Q: The target is a DUF1810 family protein from Emiliania huxleyi: MRQTTLRGITGAARSGPASPTRAAADPHDMQRFASKQALDHDRAVRELKDGRKAGCWSWWIFPTPPFIRNGERVGSPINQVYELADDAEGLAYLLFRDGQLRSNYLAVLDAMSGSLEEGVEPRRLLGIDVPRAVASVRYFSHLATLGDGDEALRDGCERALGLLVPDDSADAGGGGGRQQKRAHPG

The starting minibinder is: MFEELFKETEKIVKKMGDEAYEEYLMMLRNAYENMKKSDDEEETKKEYEEDLIYNLKHFKKALEEQ

Modelled complex:
């Protein structure tokens, strides 16, 4: 049974020997995402709205859980840097700086879903990054069920998944309904 | 490094004649070409190239192990 690190060292040692530092305030190093997103977020949203990813930003725009195959963690070194190792890290991502990373993720979902609804094919939009985007959105959909729940994130993830993988489920939408030809407005 | 590995893998895929494998290989090449043209920092482009090489190596290995 997996245990989170919520009662981790930083929380229990708040009154410890050192004054709060950036490292102590960010025990899961969400700064690695925030730093990259400060550079790339606006461009990523713009490119998604324009219907084609051009930049090299998918790792920190679409974070994923670890990829496991036959009991082994797989993926390049850079993939592993931007993996969210467990639900404690995933929740830290959503809570970081009053939801800054969460707000960015919602904007990415909206930009991506908008282009897909206009009829842009997932492979044209994201190229080889389609599997990463799918894995990321599935994981964030899972995160949206944790704690008190996160309805906006859940709805955004369901919308995006229905567009990215329309044939994946007879029941994928749950309350979202089926994805129609509306994704191709032409 | 990418180009040499790509050529080696391309020979295998062409011999097999599988349309899905040919498409995946072309997607990797397109990603490589886009990375070279992108406005990203050189460090980021280096990391992206290494990721493409990783994917290509694993693809080639999977093809050889059929």
């Amino acid at each position: 049974m997996r245990q989170t690190t919520l009662r981790g060292i930083t929380g229990a040692a708040r009154s410890g020997p050192a004054s709060p530092t950036r490292a102590a305030a960010d025990p899961h190093d969400m700064q690695r995402f925030a730093s990259k997103q400060a550079l790339d977020h606006d461009r990523a949203v713009r490119e998604l709205k324009d219907g084609r990813k051009a930049g090299c930003w998918s790792w920190w725009i679409f974070p994923t859980p670890p990829f496991i195959r036959n009991g082994e963690r797989v993926g390049s070194p850079i993939n592993q840097v931007y993996e969210l190792a467990d639900d404690a890290e995933g929740l830290a991502y959503l809570l970081f700086r009053d939801g800054q990373l969460r707000s960015n993720y919602l904007a990415v979902l909206d930009a991506m879903s908008g282009s897909l609804e206009e009829g842009v094919e997932p492979r044209r939009l994201l190229g080889i990054d389609v599997p990463r985007a799918v894995a990321s959105v599935r994981y964030f959909s899972h995160l949206a069920t944790l704690g008190d729940g996160d309805e906006a994130l859940r709805d955004g993830c369901e919308r995006a998944l229905g567009l990215l993988v329309p044939d994946d489920s007879a029941d994928a939408g749950g309350g979202g309904g089926r994805q129609q030809k509306r994704a191709h407005p032409g | 490094m990418f180009e040499e590995l790509f050529k080696e893998t391309e020979k295998i895929v062409k011999k097999m004649g599988d349309e899905a494998y040919e498409e995946y290989l072309m997607m990797l090449r397109n990603a490589y070409e886009n990375m070279k043209k992108s406005d990203d920092e050189e460090e980021t482009k280096k990391e992206y190239e290494e990721d493409l090489i990783y994917n290509l190596k694993h693809f080639k290995k999977a093809l050889e192990e059929q």

A: Every structure and binding outcome here is computed, and none has been measured.

Q: Round 1 edits the binder's Glu23 to Met, Met27 to Trp, Tyr48 to Val and Asp51 to Ser. What do the old residues touch?

A: On the target, Glu23 forms a salt bridge with Arg123, Met27 lies against Arg123, Gly127 and Ile128, and Tyr48 rests on Cys56 and Trp59. Asp51 contacts Trp59 and Ile78, hydrogen bonds to Ser76 and Asn79, and pairs with Arg132. Predicted affinity decreases sharply, leaving no reliable bound structure. Losing two charges and an aromatic ring together could explain it.

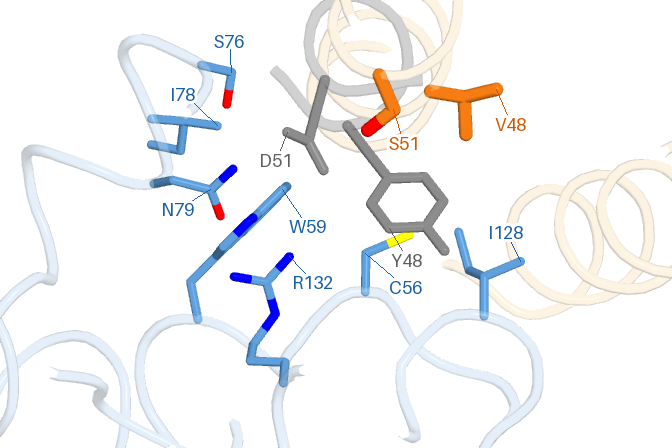
Binder edits Asp51 to Ser and Tyr48 to Val are overlaid on the earlier pose, with old side chains gray, new ones orange and target residues, including Cys56, Trp59 and Asn79, blue. In every panel, a dashed line is a polar contact in that particular model; a bond that most other predictions lack is treated as absent in the text.

Q: Round 2 tries Asn34 to Trp, Glu47 to Met, Asp51 to Thr and Tyr54 to His. What happens?

A: Asn34 grazes the target's Arg52, Glu47 leans on Ile78, Asp51 holds its polar network, and Tyr54 covers Gly75 and Ser76, hydrogen bonding to the Gly75 backbone. The modelled interaction gets much weaker, with no dependable pose. Threonine lacks aspartate's charge and histidine lacks tyrosine's reach, though neither edit is isolated.

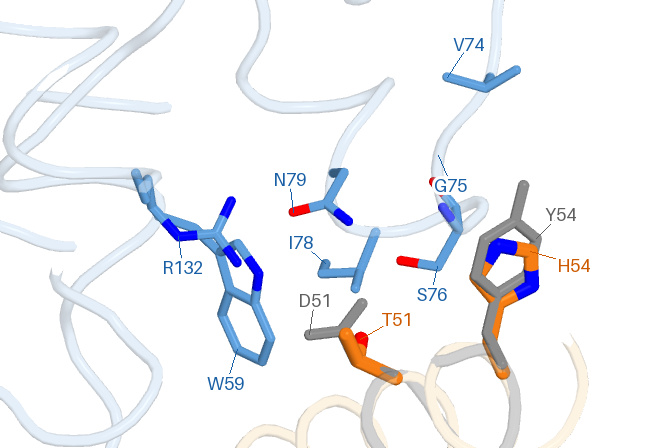
Asp51 to Thr and Tyr54 to His are overlaid near target Gly75, Ser76 and Asn79.

Q: What about Glu41 to Lys with Tyr48 to Phe in round 3?

A: Glu41, in a binder loop, brushes the target's Leu39, while Tyr48 sits on Cys56 and Trp59. There is a large decrease in predicted affinity, and placement becomes uncertain. Phenylalanine keeps the ring, so the missing hydroxyl or the charge reversal at 41 may matter; the contacts don't settle it.

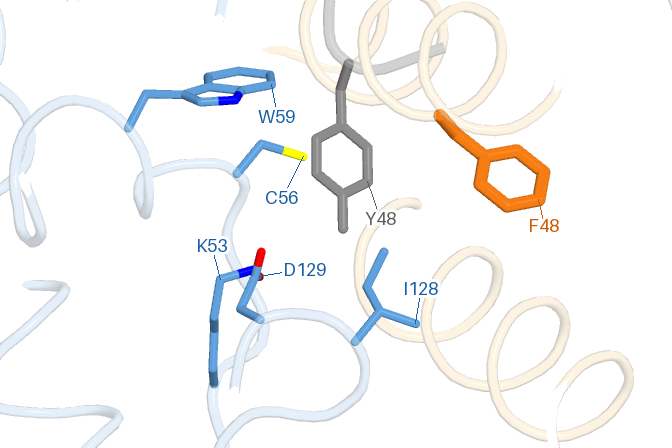
Tyr48 to Phe is overlaid beside target Cys56 and Trp59.

Q: Round 4 combines Glu23 to Ala, Asp39 to Ile, Glu41 to Arg and Asp51 to Tyr. How does it fare?

A: Glu23 and Asp51 pair with the target's Arg123 and Arg132, while Asp39 and Glu41 lightly touch Arg43 and Leu39. The modelled interaction gets far weaker, and no trustworthy complex emerges. Removing four acids probably suits this arginine-bearing surface poorly.

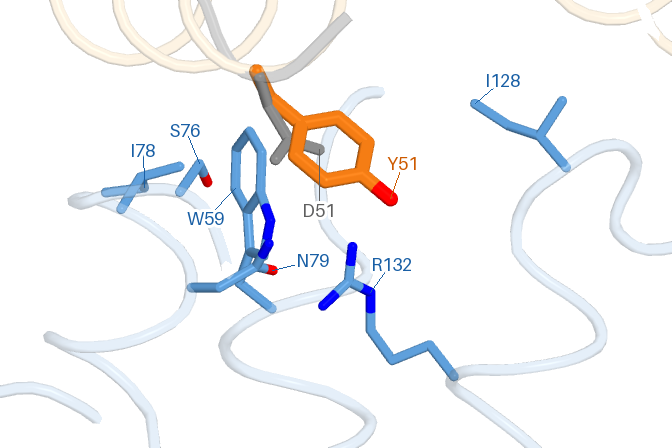
Asp51 to Tyr is overlaid among target Trp59, Ser76, Asn79 and Arg132.

Q: And round 5, Tyr48 to Ile with Leu52 to Val?

A: Tyr48 lies on the target's Cys56 and Trp59, and Leu52 just reaches Ile128. Predicted affinity decreases steeply, without a credible pose. Both replacements are smaller and branch near the backbone, which may leave gaps and suit the binder's third helix less well.

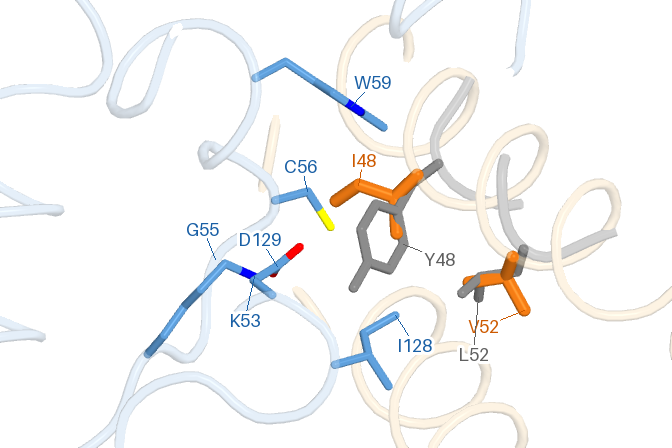
Tyr48 to Ile and Leu52 to Val are overlaid near target Cys56, Trp59 and Ile128.

Q: Round 6 brings Arg29 to Lys, Ser38 to Ala, Glu41 to Ser and Glu47 to Lys. What follows?

A: Arg29 has no lasting contact, Ser38 skims the target's Ala54 and Cys56, Glu41 brushes Leu39, and Glu47 leans on Ile78. Predicted affinity increases, and this becomes the working design. Ala38 now also grazes Gly55, Lys47 lightly touches Trp59 and Ile78, and Lys29 and Ser41 stay clear. Elsewhere, binder Tyr24 meets target His184, and binder Asp39 gains a backbone hydrogen bond to Arg43. The loop may sit more comfortably, but no single edit can take credit.

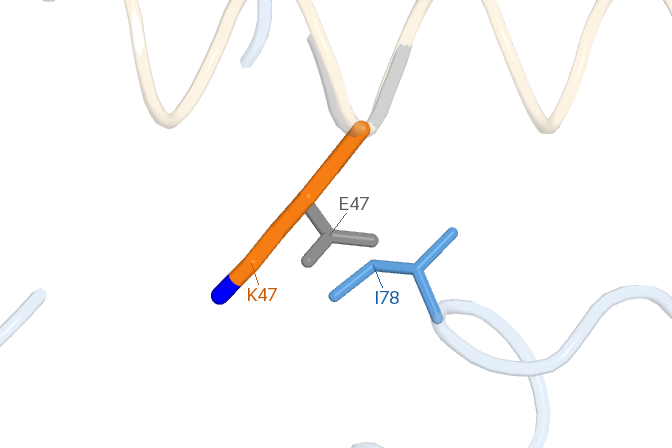
Glu47 to Lys appears beside target Ile78, with the old binder overlaid on the new pose.

Q: What do Asp40 to Glu and Phe59 to Ala do in round 7?

A: Binder Asp40 pairs with the target's Arg43 and hydrogen bonds to the Cys56 backbone, despite lying near the target's own Asp40. Phe59 rests on Ala183. The modelled interaction gets much weaker. Glu40 keeps both bonds and avoids the like charge, but Ala59 hardly reaches Ala183, and binder Tyr24 loses His184. Lost packing is plausibly responsible, though the longer acid could contribute.

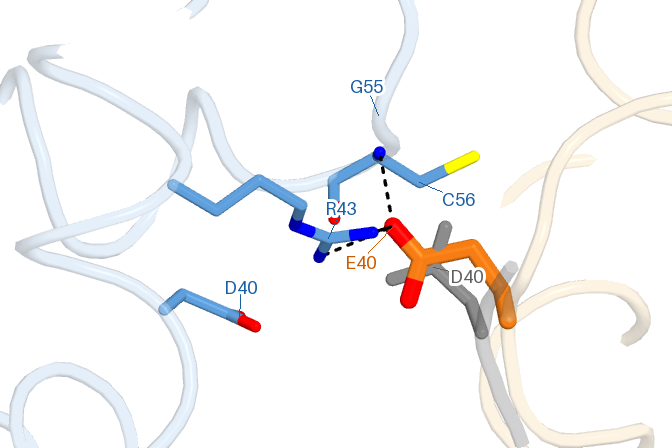
Asp40 to Glu is shown with target Asp40, Arg43 and Cys56.

Q: Round 8 is Tyr48 to Pro alone. What is the result?

A: Tyr48 still covers the target's Cys56 and Trp59. Predicted affinity decreases greatly, and no pose is convincing. Proline removes the aromatic side chain and interrupts helical hydrogen bonding, so both packing and fold may suffer.

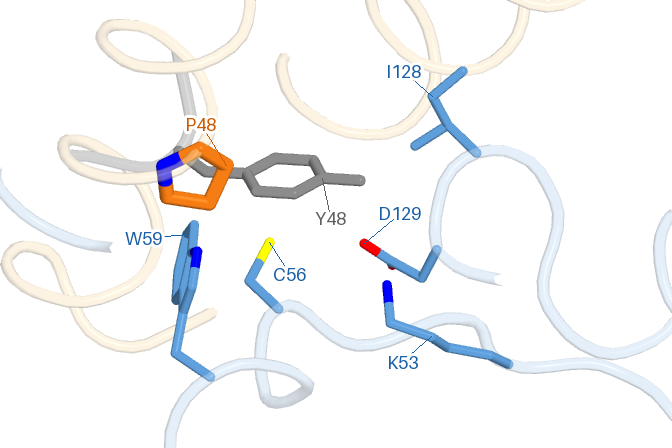
Tyr48 to Pro is overlaid beside target Cys56 and Trp59.

Q: And Ala38 to Leu in round 9?

A: Ala38 sits at the edge of the target's Ala54, Gly55 and Cys56. The modelled interaction gets far weaker, with no settled placement. Since serine and alanine both fit, leucine is probably too bulky where these loops meet.

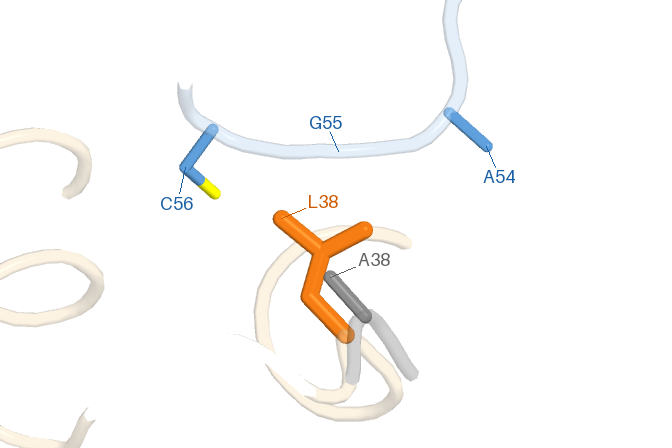
Ala38 to Leu is overlaid against target Ala54, Gly55 and Cys56.

Q: Round 10 has Ala20 to Gln, Asp40 to Val, Tyr48 to Ile and Asn55 to Lys. What comes of it?

A: Ala20 contacts the target's Arg178, Asp40 holds Arg43 and Cys56, Tyr48 covers Cys56 and Trp59, and Asn55 grazes Pro185 and Gly186. Predicted affinity decreases heavily, and the complex is unresolved. Valine cannot form a salt bridge and isoleucine has no ring, so two neighboring anchors are probably compromised.

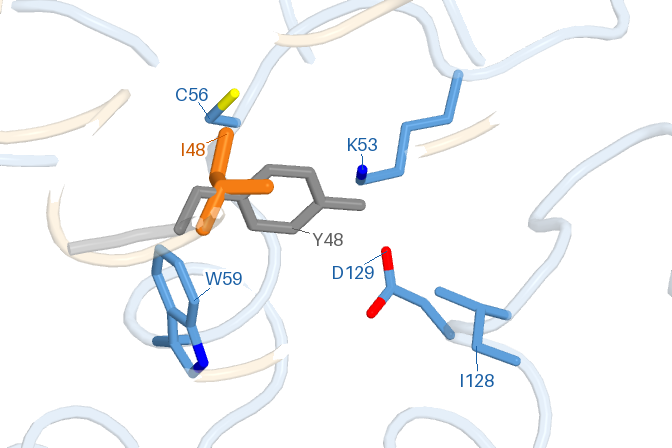
Tyr48 to Ile is overlaid near target Cys56 and Trp59.

Q: How about round 11, with Ala20 to Leu, Asp40 to Ser, Tyr48 to Ile and Phe59 to His?

A: Ala20 and Phe59 meet the target's Arg178 and Ala183, while Asp40 and Tyr48 both contact Cys56. A much weaker modelled interaction results, again without a reliable pose. The acid at 40 and ring at 48 disappear here too, suggesting a shared cause.

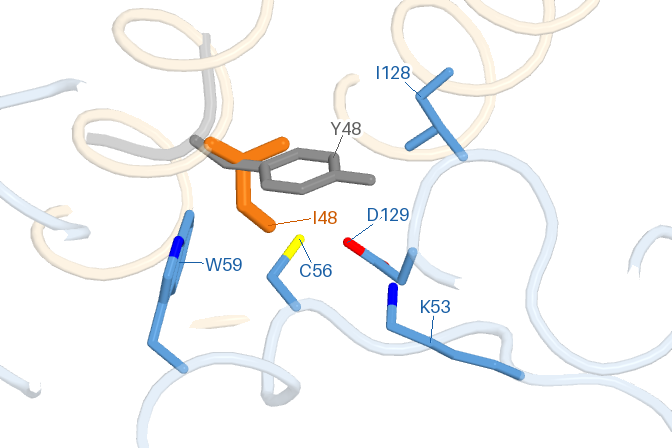
Tyr48 to Ile is overlaid by target Lys53, Cys56 and Trp59.

Q: Round 12 edits His58 to Glu. What changes?

A: His58, on the third helix, only brushes the target's Pro185. The modelled interaction gets stronger, and the working design takes the edit. Glu58 forms a salt bridge with the target's Arg69, so the gain likely comes from replacing a marginal contact with a complementary charge.

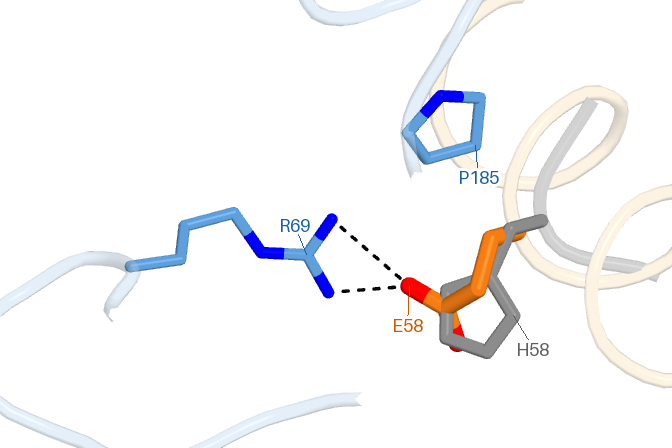
His58 to Glu is shown with target Arg69 and Pro185.

Q: Round 13 makes Tyr24 to Ala, Thr44 to Leu, Glu58 to Gln and Glu65 to Gln. Where does that lead?

A: Tyr24 grazes the target's Pro185, Thr44 skims Cys56 and Trp60, Glu58 pairs with Arg69, and Glu65 has no stable partner. Predicted affinity decreases substantially. Leu44 fits more closely against Cys56 and Trp60, but Gln58 hardly touches Arg69, and Ala24 and Gln65 make no lasting contact. The lost salt bridge, perhaps with the lost ring, may outweigh the added packing.

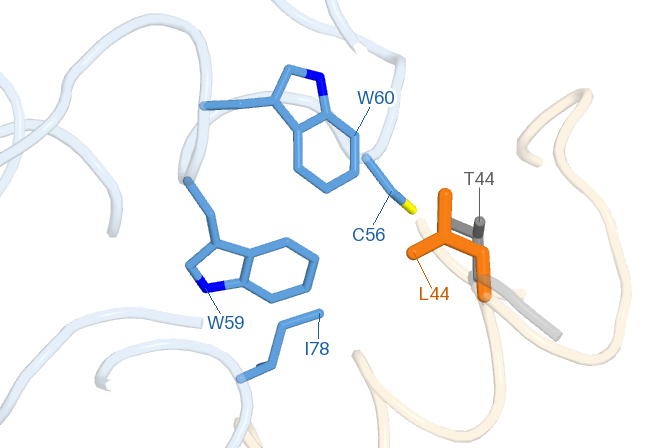
Thr44 to Leu is shown near target Cys56 and Trp60.

Q: What does Tyr21 to Thr do in round 14?

A: Tyr21 rests on the target's Ala183. Predicted affinity is essentially unchanged, and the edit is not kept. Thr21 loses that contact, while binder Asn34 gains a hydrogen bond to target Arg52. These may offset each other, or the Ala183 contact may matter little.

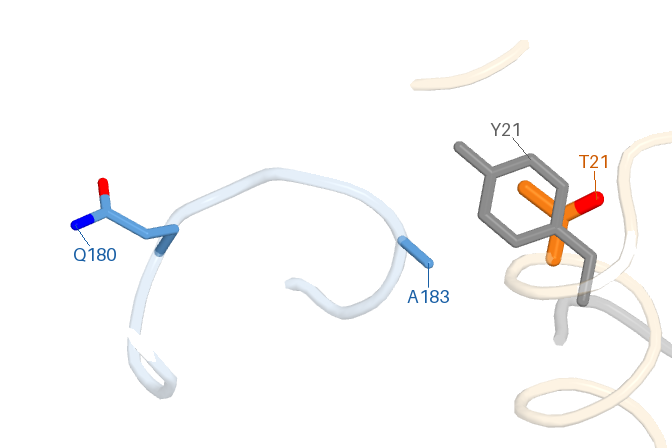
Tyr21 to Thr is shown near target Gln180 and Ala183.

Q: And Tyr24 to His in round 15?

A: Tyr24 just reaches the target's Pro185. The modelled interaction stays about as strong, and the working design retains tyrosine. His24 has no consistent partner, suggesting that the light touch contributes little.

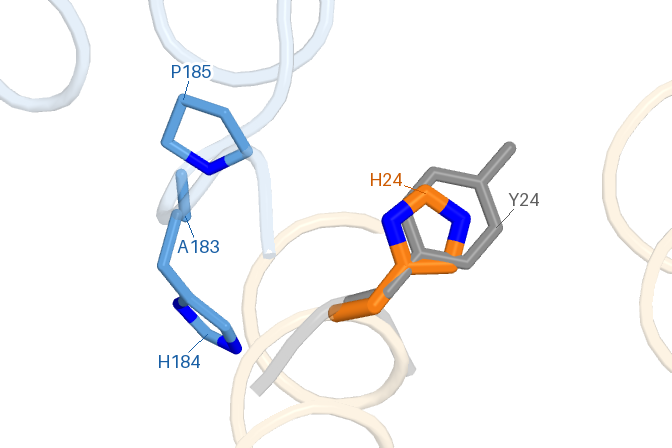
Tyr24 to His is shown near target His184 and Pro185.

Q: Round 16 pairs Tyr48 to Arg with Tyr54 to Ser. What happens?

A: Tyr48 lies on the target's Cys56 and Trp59, and Tyr54 on Gly75 and Ser76. Predicted affinity decreases drastically, with no dependable complex. Arginine puts charge on a largely nonpolar patch, and serine is probably too short to reach the Gly75 backbone.

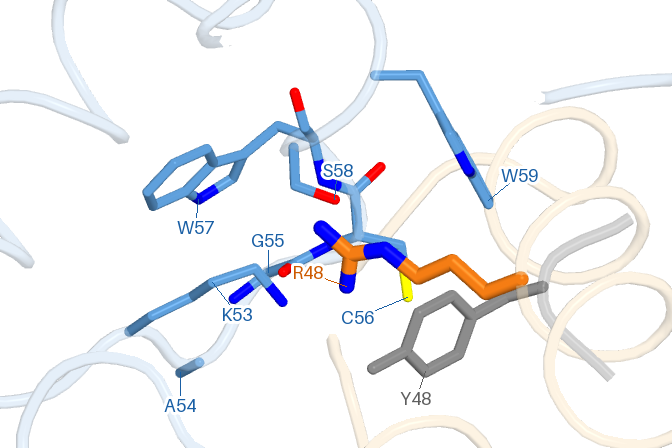
Tyr48 to Arg is overlaid near target Lys53, Cys56 and Trp59.

Q: What about Glu23 to Asp with Asn55 to Lys in round 17?

A: Glu23 pairs with the target's Arg123, and Asn55 brushes Pro185. Predicted affinity increases, so both edits join the working design. Asp23 preserves the salt bridge, and Lys55 lies against Ile128, probably through its long hydrocarbon stem. Either edit could be responsible. Lys55 also appears in round 10, where the accompanying edits may mask any benefit.

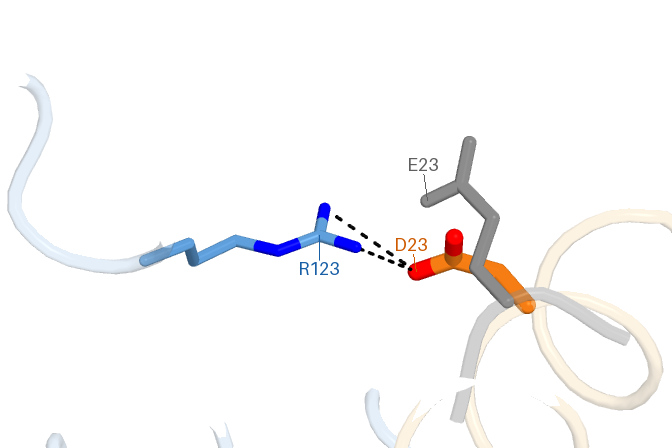
Glu23 to Asp is shown with target Arg123.

Q: Round 18 tries Tyr21 to Leu, Tyr24 to His, Met27 to Ser and Tyr54 to Ser. How does it fare?

A: Tyr21 now has no stable contact, Tyr24 rests on the target's Ile128, Met27 spans Arg123, Gly127 and Ile128, and Tyr54 holds Gly75 and Ser76. The modelled interaction gets much weaker. The binder shifts, Ser27 only grazes Arg123 and Ile128, and the other new residues make no lasting contact. Binder Asp23, Leu28 and Asp51 also lose their salt bridge, Ile128 contact and Ser76 packing, respectively. Shrinking several packing residues likely loosens the whole interface.

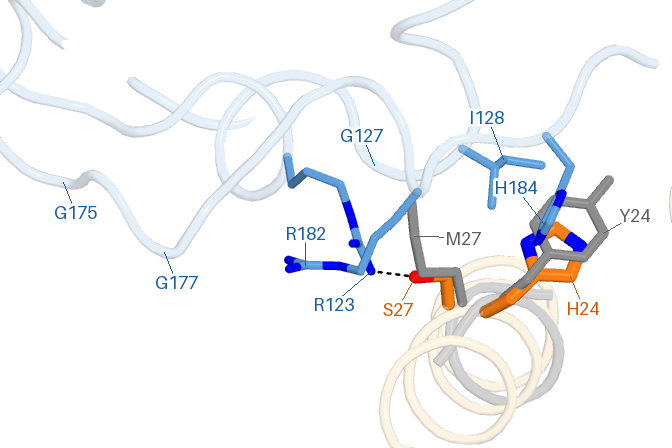
Met27 to Ser and Tyr24 to His are shown near target Arg123, Gly127 and Ile128.

Q: Which design is best overall?

A: The one from round 17, which carries the edits of rounds 6, 12 and 17. It has a confidently modelled interface and far higher predicted affinity than the start: MFEELFKETEKIVKKMGDEAYEDYLMMLKNAYENMKKADDSEETKKKYEEDLIYKLKEFKKALEEQ

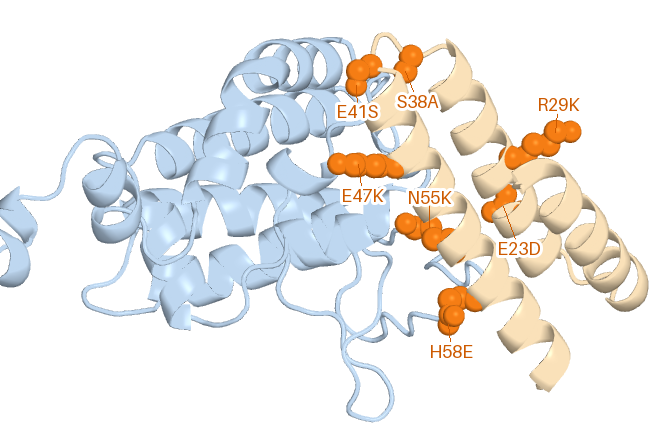
The final complex shows the target in pale blue, the binder in pale orange and side chains differing from the start as orange spheres.

Q: What does this target want from a binder?

A: The predictions favor acids facing its arginines: binder Asp23 at Arg123, Asp40 at Arg43 and Glu58 at Arg69, the last supported by a single edit. They favor nonpolar surface around the target's Ile128, supplied by binder Tyr24, Met27, Leu28, Ala31 and the stem of Lys55, with Met35 against Cys56.

On the binder's third helix, they favor Tyr48 on the target's Cys56 and Trp59, Asp51 hydrogen bonding to Ser76 and Asn79, and Tyr54 reaching the Gly75 backbone. Every variant replacing one of these has much lower predicted affinity, although nearly all carry other edits too. The predictions argue against bulk at binder position 38, proline at 48, neutralizing the paired acids and shrinking several packing side chains at once.